Editing a nanobody against a tetratricopeptide repeat protein

How does a binder cover a helical surface where acidic side chains lie among alanines, leucines and aromatic rings? Burying nonpolar groups is favorable, but charged groups buried alongside them give up water and need new partners. That is the problem posed by this target, a tetratricopeptide repeat protein from Verrucomicrobiota, or possibly one domain of it. None of these binders has been made or tested, and every structure and outcome is computed.

Target sequence: MTEDELQNLIEDATADYALGETDSALAKLTRASSTAPQSFEAWHALAEVNFSIRQLDAALAAGDRAHALRPTDLFINTTLSRIWMERGDKARAEHYGAQAKIQSWKEQLQNPPEPDARASI

Starting nanobody, the first lead: EVQLQASGGGLVQAGGSLRLSCAASGRTSRILAMAWFRQAPGKEREFVTAIFPRRGVTSYTDSVKGRFTISRDNAKNTVYLEMNSLKPEDTAVYYCATWTYPRLTLWKSVEGYNYWGQGTQVTVSS

Numbering is sequential along each chain rather than by an antibody scheme. Every edit is in the binder, and each mutant is built on the current lead and compared with it.

Does the mutant with F52->V and V57->L bind more tightly or more loosely than the current lead? More loosely, the prediction says. In CDR2, F52 lies against target T14, A15 and A18, and V57 against A15 and L19. The mutant has no reliable pose. Shrinking one side chain while enlarging its neighbor may spoil the fit, though neither edit is isolated.

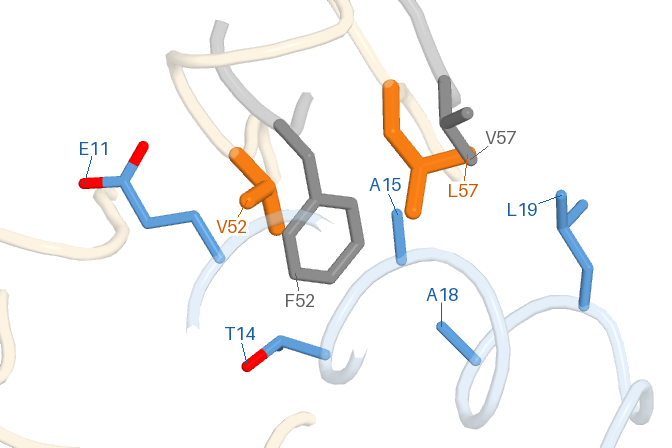
F52->V and V57->L near target T14, A15, A18 and L19, with old side chains gray, new ones orange and target residues blue. Throughout, dashed lines are the polar contacts of just the one model drawn; the text counts only contacts that most of the models share.

Would the mutant with R54->K and P102->G outcompete the current lead? Plausibly not; they are predicted to be evenly matched. In CDR2, lysine still touches target N8, E11 and D12, but lacks arginine's salt bridge to D12 and backbone hydrogen bond with E11. In CDR3, glycine gives up proline's contact with target I10 and only grazes H44 and E48. The pose shifts, perhaps accommodating these losses.

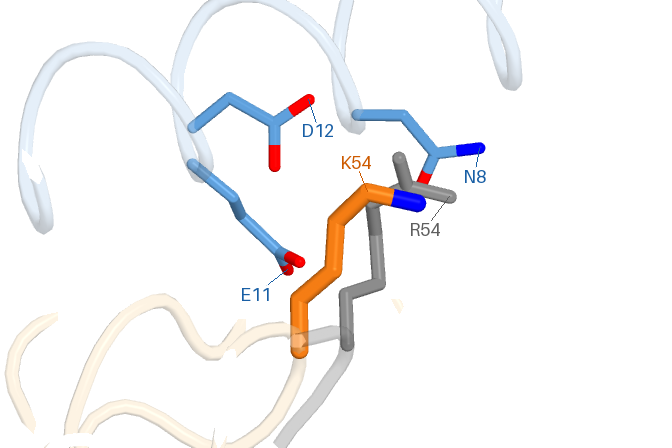
R54->K beside target N8, E11 and D12.

Do R30->Q and Y101->F improve binding? No, predicted binding stays about the same. CDR1 residue 30 goes from resting on target Q7 to brushing it, while phenylalanine in CDR3 keeps tyrosine's contact with target E41. Neither the charge nor the hydroxyl seems essential here.

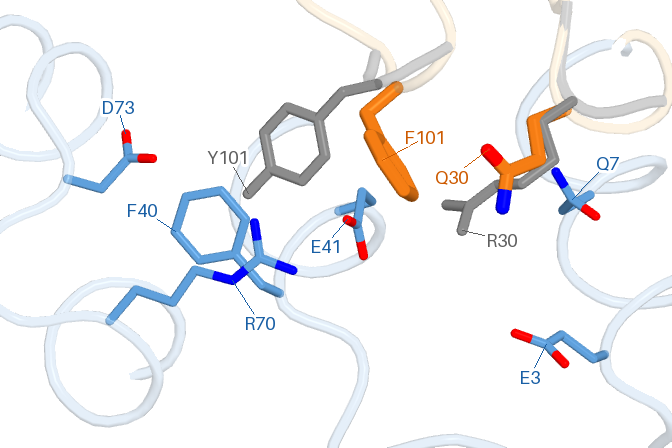
R30->Q and Y101->F with target Q7, F40 and E41.

Is V110->A tolerated? Yes, with predicted affinity about unchanged. This CDR3 position makes no steady target contact with either side chain, so there is probably little to lose. Binder W107 gains a contact with target Y17, without evident benefit.

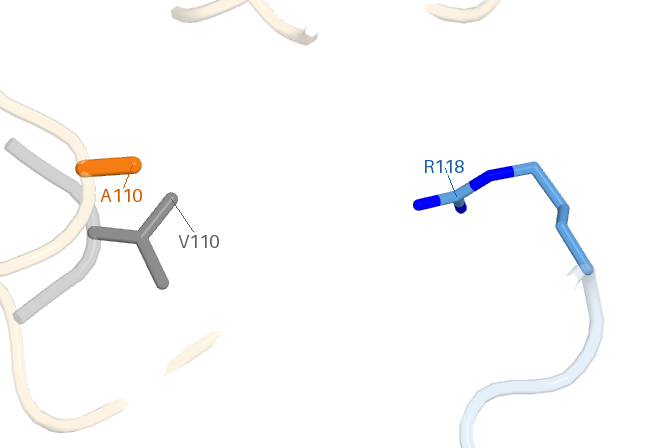
V110->A with target R118.

Is the pairing of F52->G and P102->E harmful or helpful? Very harmful, in the model. No convincing pose remains. Glycine removes the ring covering target T14, A15 and A18, while glutamate puts a charge where proline touched nonpolar I10. Either could be responsible.

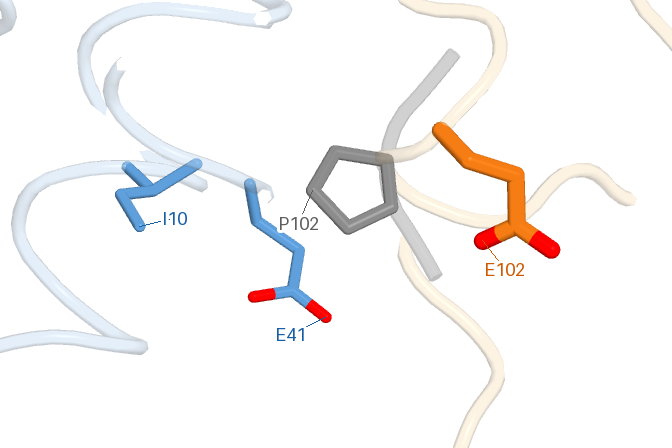
P102->E near target I10 and E41.

Is the W107->Q mutant a stronger binder than the current lead, or a weaker one? A weaker one, as predicted. The CDR3 tryptophan rests on target A18, whereas glutamine only skims T14, Y17 and A18, and binder L104 loses target V49. New hydrogen bonds from binder R54 to target N8 and from binder T105 to target E48 apparently cannot replace that nonpolar packing.

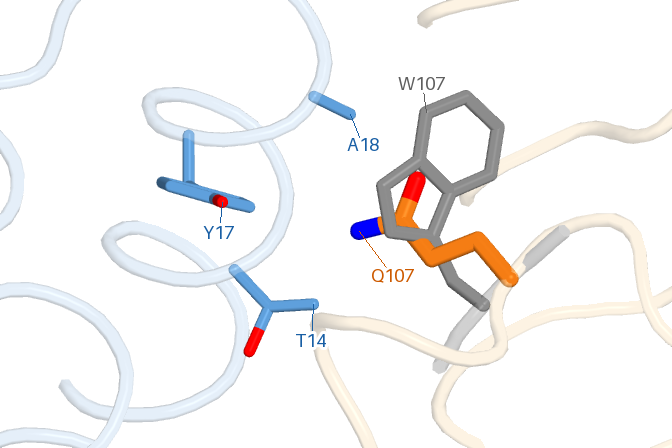
W107->Q beside target T14, Y17 and A18.

Do R55->Y and R103->F tighten or loosen binding? They are predicted to loosen it, leaving no dependable pose. R55 in CDR2 touches target D12 and forms a salt bridge with D16, though it is also near positive K28. R103 in CDR3 lies on target F75. Two rings may suit these partly polar surroundings poorly, but their effects cannot be separated.

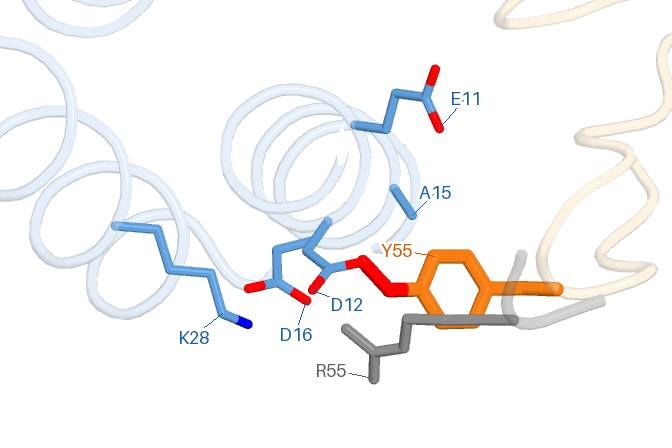
R55->Y near target D12, D16 and K28.

Would the L104->D mutant outcompete the current lead? No, it is expected to lose. This CDR3 leucine nestles among target A13, T14, Y17, A45 and V49, and with aspartate no pose is trustworthy. Burying a carboxylate in this largely nonpolar pocket is probably too costly.

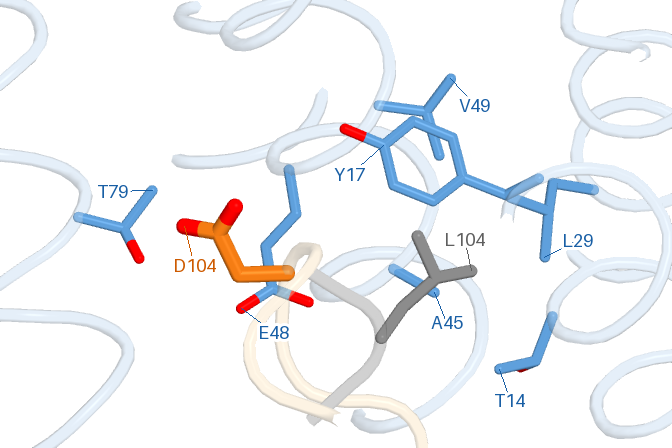
L104->D, laid onto the earlier design's pose, among target T14, Y17, A45 and V49.

Does Y101->R improve binding? No, computed binding barely moves. Arginine keeps the contact with target E41 and adds a salt bridge to it, but also approaches target R70. Attraction and repulsion may cancel.

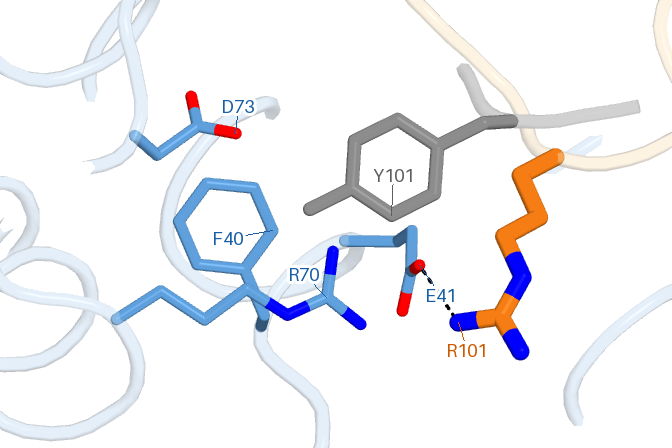
Y101->R near target E41 and R70.

Are L32->E and Y101->D tolerated together? No, predicted affinity falls, and the pose becomes uncertain. L32 in CDR1 lies against target E11, and Y101 against target E41. Each edit brings a negative charge toward a glutamate, so repulsion at either site is plausible.

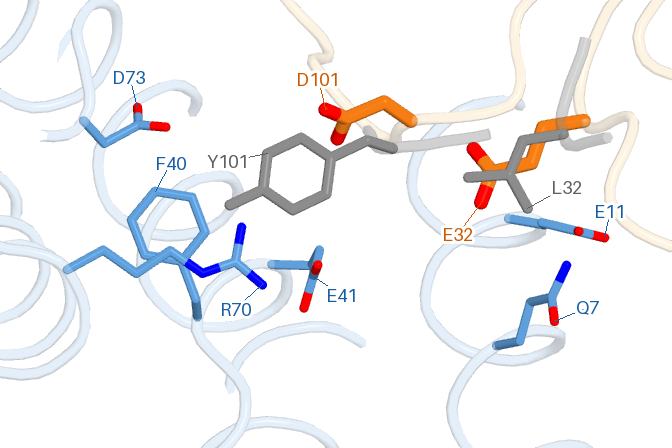
L32->E and Y101->D with target E11 and E41.

Is combining R55->D with W99->M harmful or helpful? Very helpful, by prediction, and this mutant becomes the current lead. Aspartate touches target D12 and A15. It escapes the repulsion from K28, but loses the D16 salt bridge and sits near negative D12, so charge alone does not explain the gain. In CDR3, methionine only grazes target T14, as tryptophan did. Elsewhere, binder L32 takes up target I10 as P102 leaves it, R54 hydrogen bonds to target N8, and Y101 moves from target E41 to H44. Either edit might let the loops settle better.

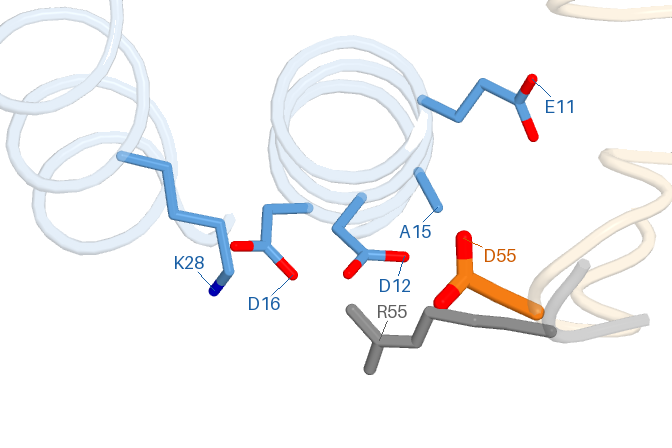
R55->D near target D12, A15, D16 and K28.

Do V57->T and T105->E make a stronger binder or a weaker one? A far weaker one, in the model, with no settled pose. Threonine brings a hydroxyl to valine's nonpolar contact with target A15 and L19. In CDR3, T105 touches target Y17, V49 and S52 and hydrogen bonds to E48, which glutamate would probably repel. Both edits may contribute.

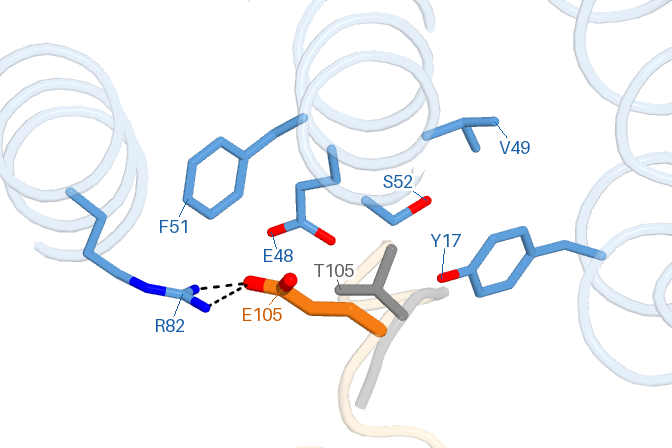
T105->E among target Y17, E48, V49 and S52.

Does the mutant with F52->L and D55->L bind more tightly or more loosely? Much more loosely, it is predicted, and no pose is convincing. Leucine lacks the flat ring that covers target T14, A15 and A18, and at 55 it sets a greasy group beside target D12. Every mutant replacing F52 has fared worse, but each carries a second edit.

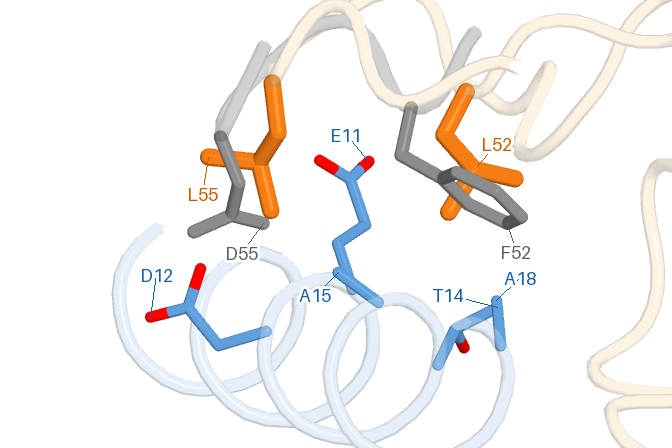
F52->L and D55->L near target D12, T14, A15 and A18.

Would the mutant with I31->L and L104->F outcompete the current lead? No, it is predicted to lose. CDR1 residue 31 just brushes target E11 either way. Phenylalanine keeps leucine's contacts with target T14, Y17 and V49 and also reaches A13, L29 and A45. However, binder Y101 loses target F40, H44 and its hydrogen bond to D73. The larger ring may fill the pocket at the expense of the rest of CDR3.

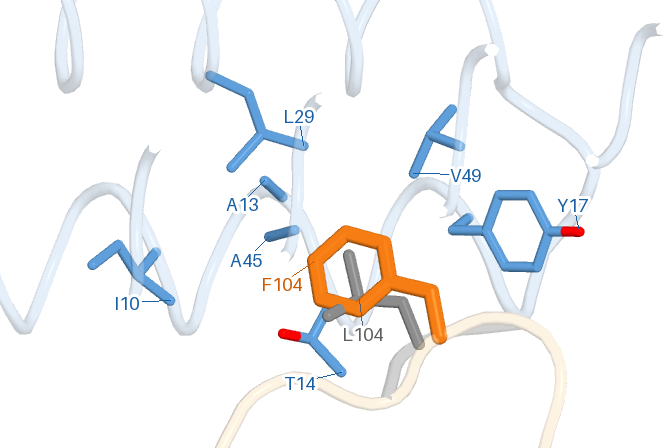
L104->F among target A13, T14, Y17, L29, A45 and V49.

Do S29->D and R103->N improve binding? Yes, predicted binding rises, and both edits join the current lead. CDR1 residue 29 only skims target Q7 and E11, before and after. Asparagine touches target H44 and F75 lightly, giving up arginine's firmer contact with F75 but removing a positive charge near target R82. Binder P102 also gains target H44. Relieved repulsion is a plausible cause, though S29->D may share the credit.

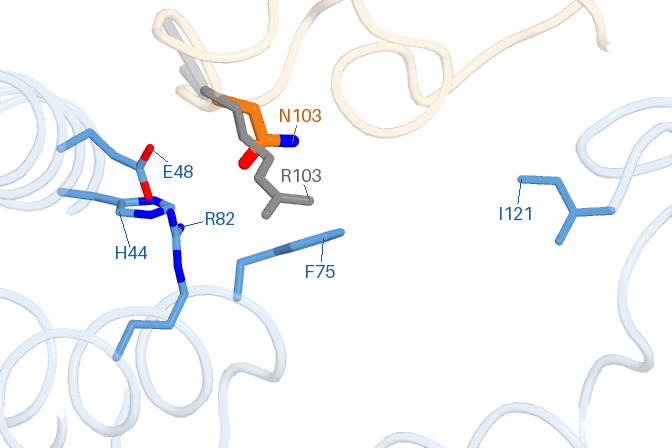
R103->N near target H44, F75 and R82.

Is Y101->Q tolerated? Yes, and predicted affinity improves, so this edit is carried forward. Glutamine lets go of target H44 but keeps tyrosine's contacts with F40 and F75 and its hydrogen bond to D73. Binder L104 and T105 gain backbone hydrogen bonds with target E48, and T105 also bonds to R82. This comes at the cost of their respective contacts with target V49 and Y17, and of binder R30's backbone bond with target Q7. The slimmer side chain may let CDR3 reseat around E48.

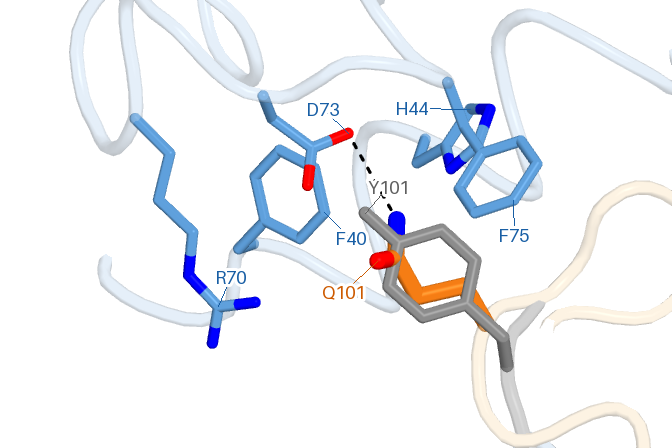
Y101->Q among target F40, H44, D73 and F75.

Is the pairing of R54->E and E111->L harmful or helpful? Very harmful, as modelled, and no reliable pose is found. R54 hydrogen bonds to target N8, touches E11 and forms a salt bridge with D12, while E111 in CDR3 merely grazes target F75 and S120. Reversing the charge at 54 is the likelier cause, especially as lysine was tolerated earlier, but it is not isolated.

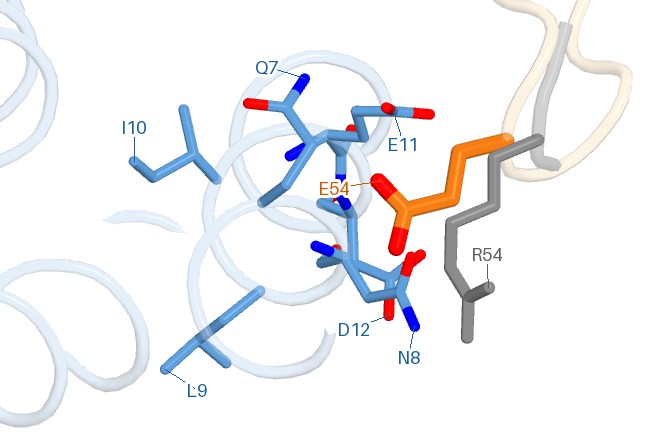
R54->E, laid onto the earlier design's pose, beside target N8, E11 and D12.

Is the I31->M mutant a stronger binder or a weaker one? Neither; it is predicted to bind equivalently, and the current lead stays. Both side chains only brush target Q7 and E11, which suggests a peripheral position. Binder L32 loses target I10 with little apparent cost.

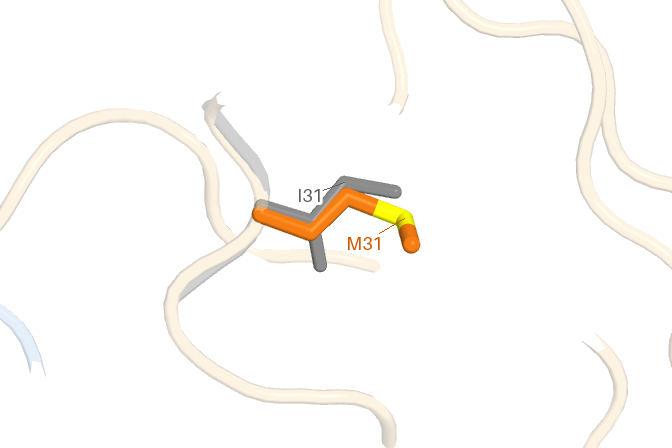
I31->M, with no target residue close enough to be drawn.

The best design overall carries S29->D, R55->D, W99->M, Y101->Q and R103->N. It is predicted to bind far better than the start, with a confidently modelled interface.

Final sequence: EVQLQASGGGLVQAGGSLRLSCAASGRTDRILAMAWFRQAPGKEREFVTAIFPRDGVTSYTDSVKGRFTISRDNAKNTVYLEMNSLKPEDTAVYYCATMTQPNLTLWKSVEGYNYWGQGTQVTVSS

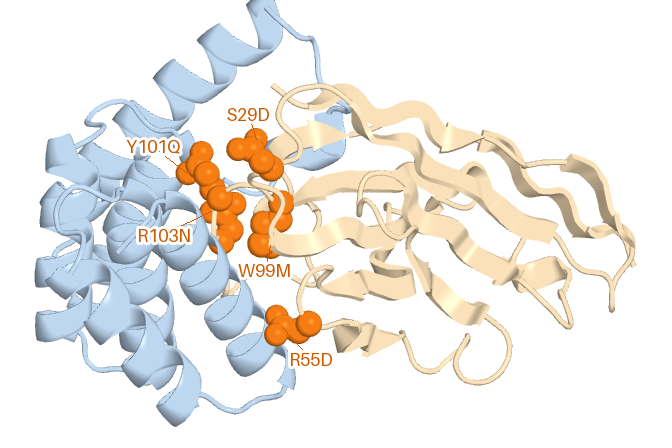
The whole final complex, with the target pale blue, the binder pale orange and side chains that differ from the start as orange spheres.

What does this target want from a binder? The predictions favor a nonpolar core: leucine at binder 104 among target T14, Y17 and A45, and tryptophan at 107 over Y17 and A18. Less certainly, since their edits came in pairs, they favor keeping F52 and V57 over the patch around target A15, and L32 against target I10 and E11.

Around that core, they favor a positive residue at binder 54 facing target D12, glutamine at 101 bonding to target D73, and threonine at 105 bonding to target E48 and R82. Short polar residues at 55 and 103 also feature in the gains, each alongside a partner edit. The predictions argue against a charge at 104, and probably against extra bulk there or acids at 32, 54, 101 and 105. An added salt bridge or wider contact does not by itself bring better predicted binding.